Researcher: The target is a four-helix bundle protein from the Microgenomates group.

Target sequence: MTIYHKKLASGDWKQLSFLEQMAHIGSEVIRAVNWKERNKAIADKALERALELIDLTRNTDRTVSQLRELCRVRELLIDFYFGFGNYISSKEEWEKYFYQVTYAAQLKRQK

Starting minibinder: MKSYEDYSYEELLEEVQNGAPSFFDSLLAFREYLISNNSFNSKKVSKKDRELLRAMFEEAFGEDDFSDEEVDELIFSIASQ

Backbone model:
């Protein structure tokens, strides 16, 4: 866990819903996939932050279904980012996925 | 290495590698369904479409308290992408 995420791990992250946690992860994922071909240093840093947020989320009290979704995101992200070719995904599909996750999270935040 | 949490994650990883359904895949399929049924163009959301969307979010995220209005907003958003 980097120093960036120690403050989140101290309390605030665990208070977020799973949807909100996924929206924050998505912000870093989209930054990583958008910069991957333009500036490796920026993209690598965003990927590092995304993976750390995923690890923080896995350590939150989550259901099996939530952990399964998180696991899929992590597995597909690593495959896409490093070009291993085990899964078919695109930058556009990542953008569509996290757009809907973020929108759903925003609708729920009105509580 | 085997806590009940770690055990679940390893099993879930195997399911993902074997192509288990997920919100990522369900979202793409649902969008194609909406387009095929003219829900995108009708601007009127059916009870069936609401139930399908709720099932998707409950299955993947454990979320089950979206209002009809929130569900309709999500359906419109998905269909317009």
């Amino acid at each position: 866990m980097t120093i960036y995420h120690k403050k989140l791990a101290s309390g605030d992250w665990k208070q977020l819903s799973f949807l909100e946690q996924m929206a924050h992860i998505g912000s870093e994922v989209i930054r990583a996939v958008n910069w991957k071909e333009r500036n490796k240093a920026i993209a690598d840093k965003a990927l590092e932050r995304a993976l750390e947020l995923i690890d923080l989320t896995r350590n939150t009290d989550r259901t099996v279904s939530q952990l399964r979704e998180l696991c899929r995101v992590r597995e597909l992200l690593i495959d896409f980012y490093f070009g291993f070719g085990n899964y078919i995904s695109s930058k556009e599909e990542w953008e569509k996925y996290f757009y809907q996750v973020t929108y759903a999270a925003q609708l729920k935040r009105q509580k | 290495m085997k806590s009940y949490e770690d055990y679940s994650y390893e099993e879930l990883l195997e399911e993902v590698q074997n192509g288990a359904p997920s919100f990522f895949d369900s979202l793409l399929a649902f969008r194609e369904y909406l387009i095929s049924n003219n829900s995108f163009n009708s601007k009127k959301v059916s009870k069936k479409d609401r139930e399908l969307l709720r099932a998707m979010f409950e299955e993947a995220f454990g979320e089950d308290d979206f209002s009809d209005e929130e569900v309709d907003e999500l359906i419109f958003s998905i269909a317009s992408q």

Modeller: Every structure and every effect on binding here is computed, not measured.

Researcher: The first candidate is D25Q+L74R. Binder D25 forms a salt bridge with target R72, and L74, in helix 4, lies against target Y103, A104 and L107. What happens?

Modeller: The pair is expected to reduce affinity sharply. Neither new residue holds a steady contact, the binder shifts, and helix 1 loses contacts. Arginine probably suits that hydrophobic patch poorly, though the mutations' effects can't be separated.

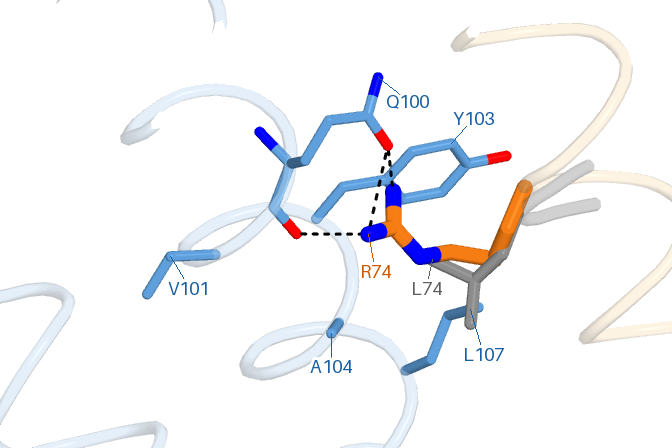
Binder mutation L74R near target Y103, A104 and L107, with the old side chain gray, the new one orange and target residues blue. Dashes in these pictures mark polar contacts in a single prediction; the description keeps to bonds found in a majority of the models.

Researcher: What about F23M+E59D? F23, in helix 2, meets target Y97 and hydrogen-bonds through its backbone to E69. E59, in helix 3, pairs with target R68.

Modeller: This is predicted to diminish binding. M23 keeps both contacts, while the shorter D59 leaves R68 and only grazes target S65. Losing the aromatic ring may matter, but neither mutation is isolated.

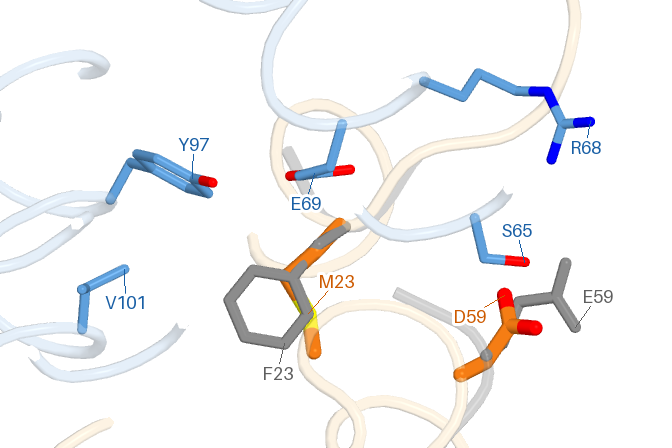
F23M+E59D beside target S65, R68, E69 and Y97.

Researcher: And L27E+D65E? L27, in helix 2, touches target Q100, and loop residue D65 forms a salt bridge with target K108.

Modeller: Together they are expected to reduce affinity. E65 keeps the bridge, but E27 hardly reaches Q100, and the binder shifts, loosening helix 1. Placing a charge where leucine sat is a plausible cause.

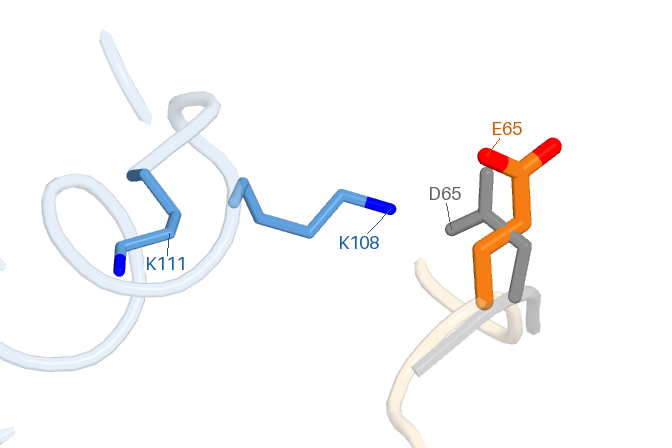
D65E near target K108 and K111.

Researcher: Next is F24T+E59D. F24, in helix 2, nestles against target E93, W94 and Y97, and E59 has its R68 bridge.

Modeller: The candidate is predicted to diminish binding. T24 just brushes Y97, and D59 again only skims target S65. Threonine seems too small to cover the aromatic patch, although D59 may contribute.

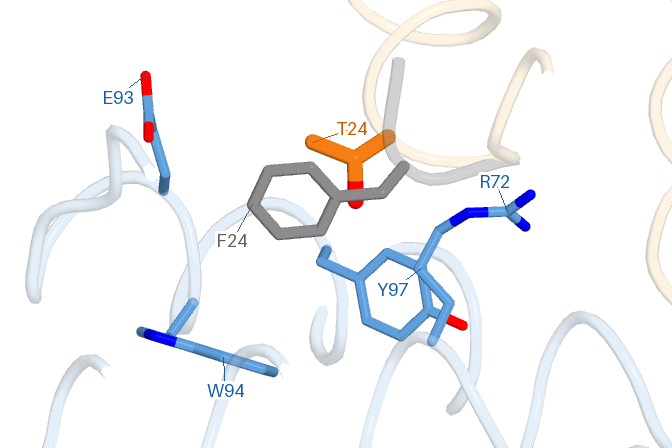
F24T with target E93, W94 and Y97.

Researcher: How does D25N+S77K fare? D25 pairs with target R72, while S77, in helix 4, hydrogen-bonds to target Q100 and touches Y103.

Modeller: It is expected to reduce affinity greatly, so the starting design remains the parent. N25 has no lasting partner, and K77 trades Q100 for a hydrogen bond to target Y99, staying against Y103. A long lysine may fit poorly where serine bonded at close range.

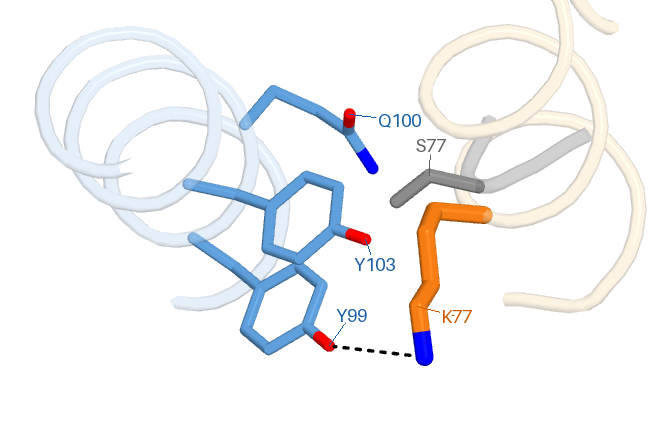
S77K among target Y99, Q100 and Y103.

Researcher: Consider E5Y+F23K+Q81Y. Loop residue E5 has no steady contact, F23 meets target E69 and Y97, and terminal Q81 touches target K96 and hydrogen-bonds to Q100.

Modeller: These are predicted to diminish binding severely. Y5 grazes target V64, and Y81 lies along target E95, K96 and Y99. K23 loses both partners and only brushes target R72, suggesting that lysine can't replace the ring there.

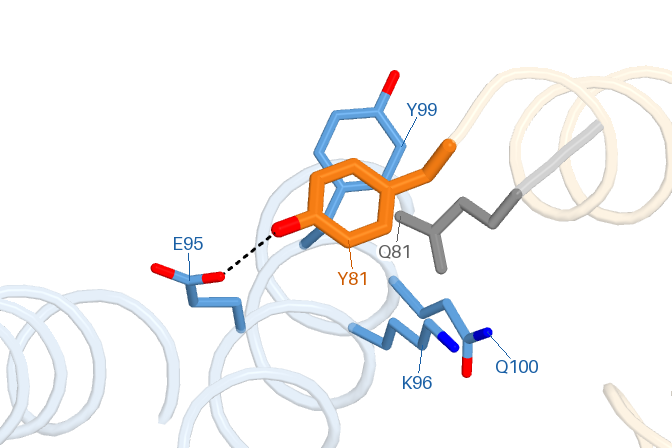
Q81Y beside target E95, K96, Y99 and Q100.

Researcher: What of D25S+L27F+F61R? D25 and L27 meet target R72 and Q100. F61, in helix 3, sits against target F18, L19, M22 and E69, with a backbone bond to Q66.

Modeller: The combination is expected to reduce affinity substantially. S25 loses its bridge, and F27 still touches Q100. Of phenylalanine's partners, R61 keeps only L19, and it lands beside target K108, where the like charges probably repel.

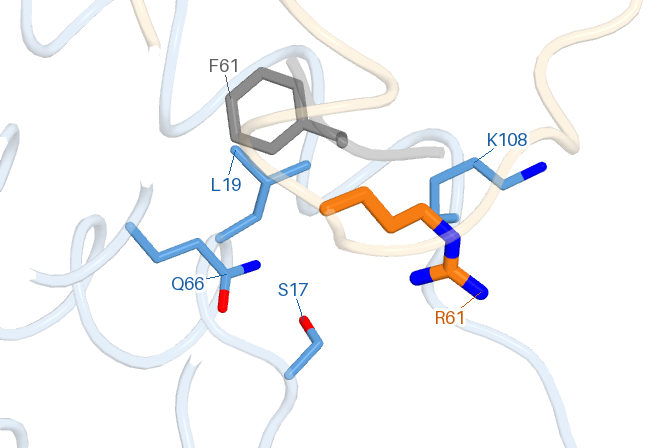
F61R near target L19, Q66 and K108, with the old binder overlaid on the new pose.

Researcher: And M1S alone? The binder's first residue makes no steady contact.

Modeller: It is predicted to boost binding, and this candidate becomes the parent. S1 has no steady partner either, so the contacts don't explain the gain.

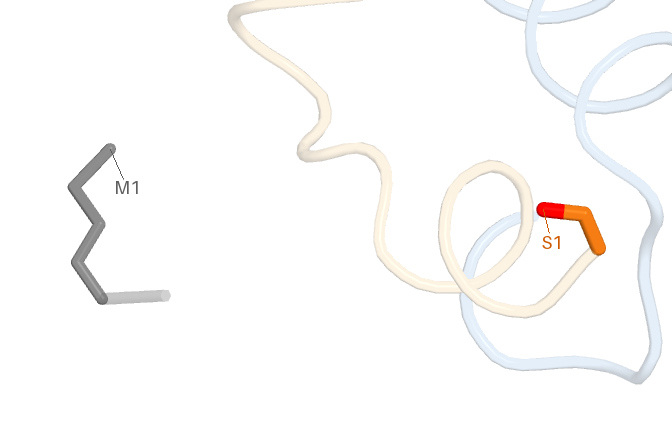
M1S, with the old binder overlaid on the new pose and no target residue near enough to draw.

Researcher: Next comes L28M+E59H. L28, in helix 2, touches target E93. In this parent, E59 hydrogen-bonds to target S65 as well as pairing with R68.

Modeller: This is expected to enhance affinity, and both mutations carry forward. Flexible M28 reaches target Y97 in addition to E93, which may improve the fit. H59 only grazes S65, so the R68 bridge appears dispensable, and its loss alone may not explain the E59D candidates.

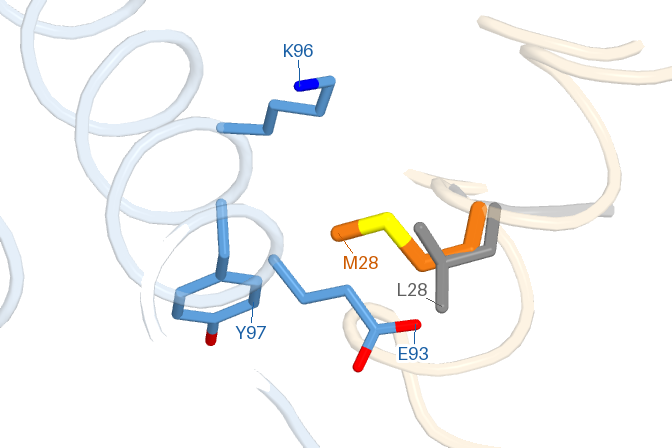
L28M against target E93, K96 and Y97.

Researcher: What about L13Y+Q81N? L13, in helix 1, touches target E75. Q81 now rests on target Y99, with a backbone bond to K96.

Modeller: The pair is predicted to boost binding and joins the parent. N81 keeps both contacts, and Y13 has no steady one. Binder Y4 gains a hydrogen bond to target E93 as other contacts near the binder's start disappear, so the benefit may be indirect.

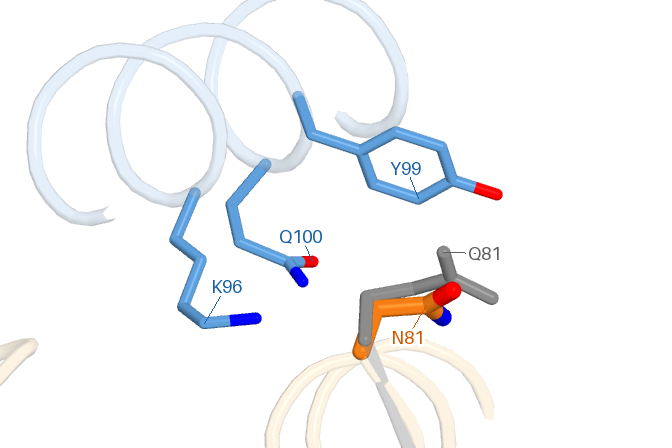
Q81N near target K96, Y99 and Q100.

Researcher: How about F24N+N81W? F24 now covers target L76, E93, W94 and Y97, with a backbone bond to E69. N81 meets target K96 and Y99.

Modeller: Expect this to reduce affinity markedly. N24 retains only Y97, W81 touches K96 and Y99 without the hydrogen bond, and binder D25 loses its bridge. As with threonine, a small polar residue probably leaves the patch under position 24 poorly covered.

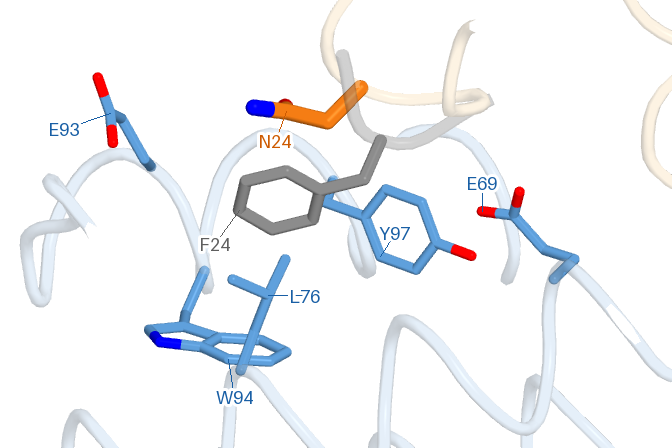
F24N with target L76, E93, W94 and Y97.

Researcher: And F24K+F61M? F24 covers that same patch, and F61 contacts target F18, L19, M22 and Q66.

Modeller: They are predicted to diminish binding strongly. K24 forms a salt bridge with target E93 and keeps W94 and Y97, but loses L76. M61 exchanges target M22 for E69. A new charge pair apparently can't replace the ring at 24, though M61 may share responsibility.

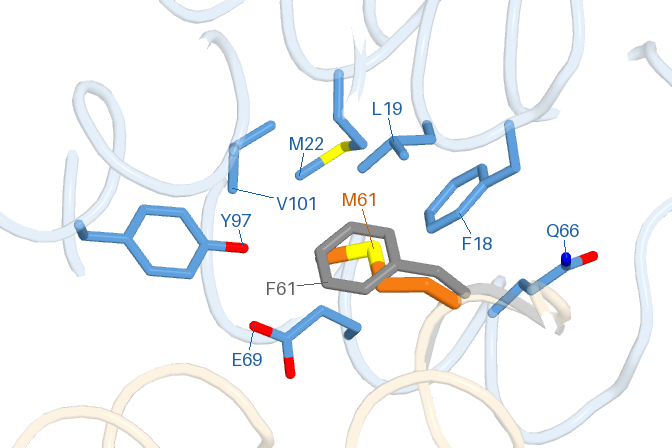
F61M among target F18, L19, M22 and E69.

Researcher: What does S67T do? This loop serine only brushes target K111.

Modeller: It is expected to leave affinity about the same, and the parent stays. T67 brushes K111 just as lightly, so its extra methyl group seems to find nothing to grip.

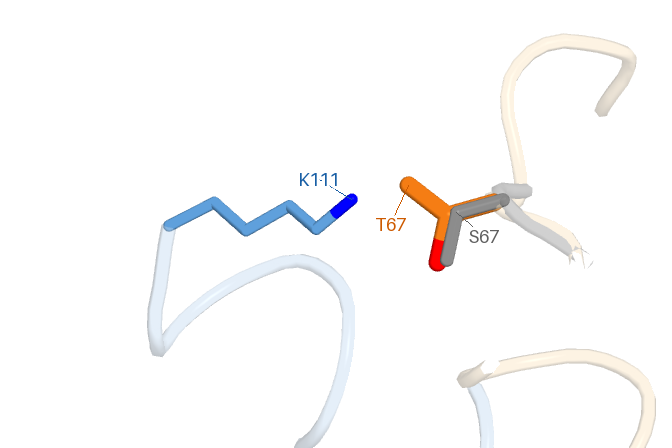
S67T near target K111.

Researcher: And E70Q? E70, in helix 4, touches target L107 and forms a salt bridge with K111.

Modeller: Predicted binding is essentially unchanged, and the mutation isn't kept. Q70 gives up the bridge but hydrogen-bonds to the backbone of L107, perhaps an even trade.

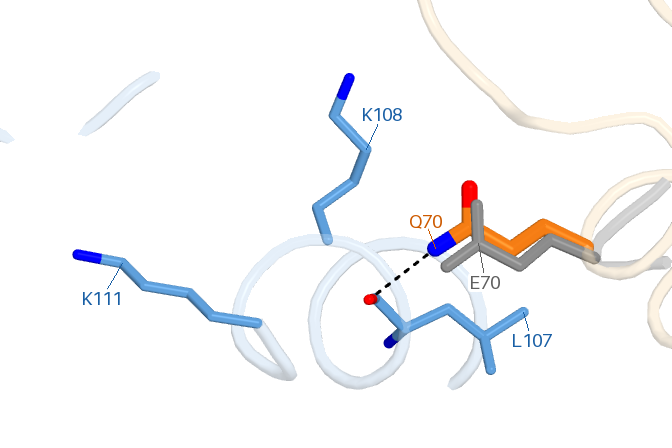
E70Q beside target L107, K108 and K111.

Researcher: Consider F61K+F66Y. F61 lies against target F18, L19 and M22, and loop residue F66 against target A104 and K108.

Modeller: This is expected to reduce affinity drastically. No reliable arrangement of the complex emerges, so the new contacts are unknown. Lysine at 61 may be unwelcome, as arginine seemed to be, but tyrosine's added hydroxyl could also interfere.

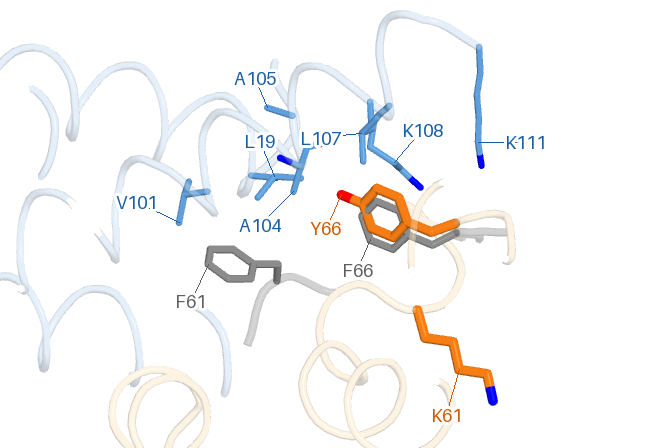
F61K+F66Y overlaid on the parent's pose, near target L19, V101, A104 and K108.

Researcher: What about F23M+L74H? F23 meets target E69 and Y97, and L74 meets target Y103, A104 and L107.

Modeller: The candidate is predicted to diminish binding considerably. M23 again keeps its contacts. H74 swaps L107 for target Q100, while binder F66 loses target A104 and binder E73 loses its hydrogen bond to Y103. Polar histidine probably disturbs this hydrophobic patch, though M23 may add to the cost.

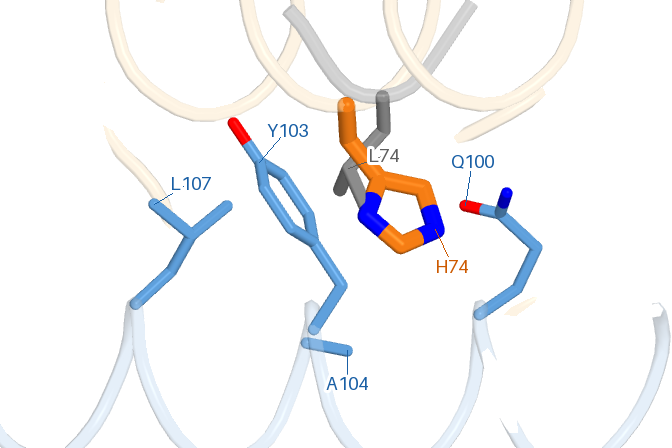
L74H among target Q100, Y103, A104 and L107.

Researcher: And A20R+D25G+F61L? Loop residue A20 has no steady contact, D25 pairs with target R72, and F61 meets target F18, L19, M22 and Q66.

Modeller: These are expected to enhance affinity, and all three are kept. R20 lies against target R68 despite their like charges, and G25 has no steady contact. L61 leaves F18, L19 and M22, keeps the Q66 backbone bond and touches target E69. Binder P21 gains a backbone bond to R72, and F23 gains contacts with target E69 and V101. Glycine may let this stretch settle closer, but no mutation can be credited alone. Neither the D25 bridge nor the ring at 61 appears indispensable.

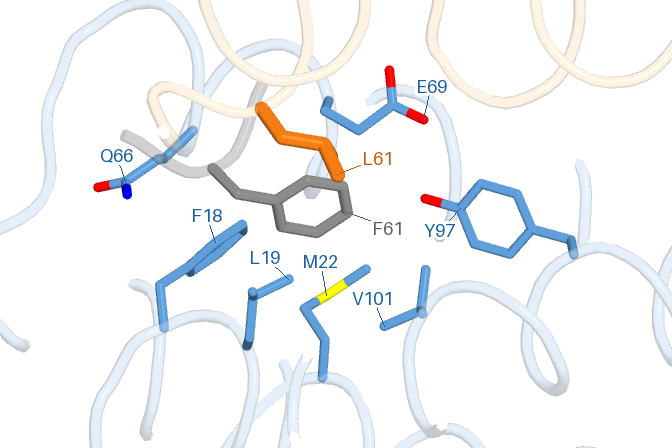
F61L with target F18, L19, Q66 and E69.

Researcher: Which design comes out best overall?

Modeller: That last candidate, carrying M1S+L13Y+A20R+D25G+L28M+E59H+F61L+Q81N. It is predicted to boost binding greatly over the start, with a confidently modelled interface.

Final sequence: SKSYEDYSYEELYEEVQNGRPSFFGSLMAFREYLISNNSFNSKKVSKKDRELLRAMFEHALGEDDFSDEEVDELIFSIASN

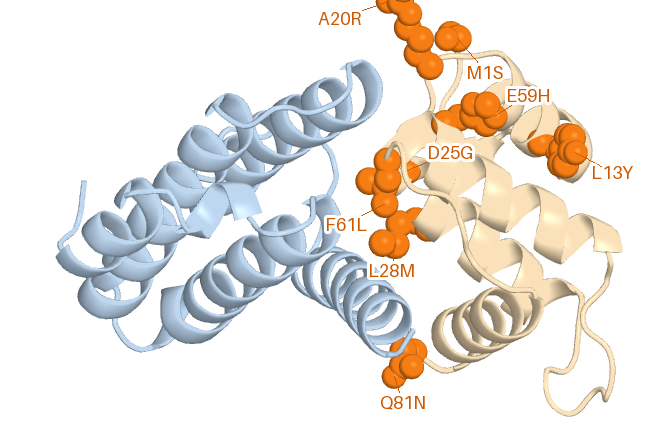
The whole final complex, with the target pale blue, the binder pale orange and side chains that differ from the start as orange spheres.

Researcher: So what does this target want from a binder?

Modeller: The predictions favor aromatic rings at binder positions 23 and 24, covering target L76, W94, Y97 and V101, with hydrophobic L27 and M28 alongside. A second cluster, binder F57, F66 and L74, meets the target around Y103, A104 and L107. Small, polar S77 hydrogen-bonds to target Q100, and backbone bonds secure target Q66, E69 and R72.

Acidic binder residues 63, 65 and 70 complement target K108 and K111, but individual salt bridges seem negotiable: those from 25, 59 and 70 each disappear in a candidate predicted to bind at least as well as its parent. Position 61 accepts leucine as well as phenylalanine, at least alongside R20 and G25.

The predictions argue against polar or charged replacements at 23, 24, 27 and 74, and against positive charge at 61 or 77. Those lessons come from combined mutations, so each remains an inference.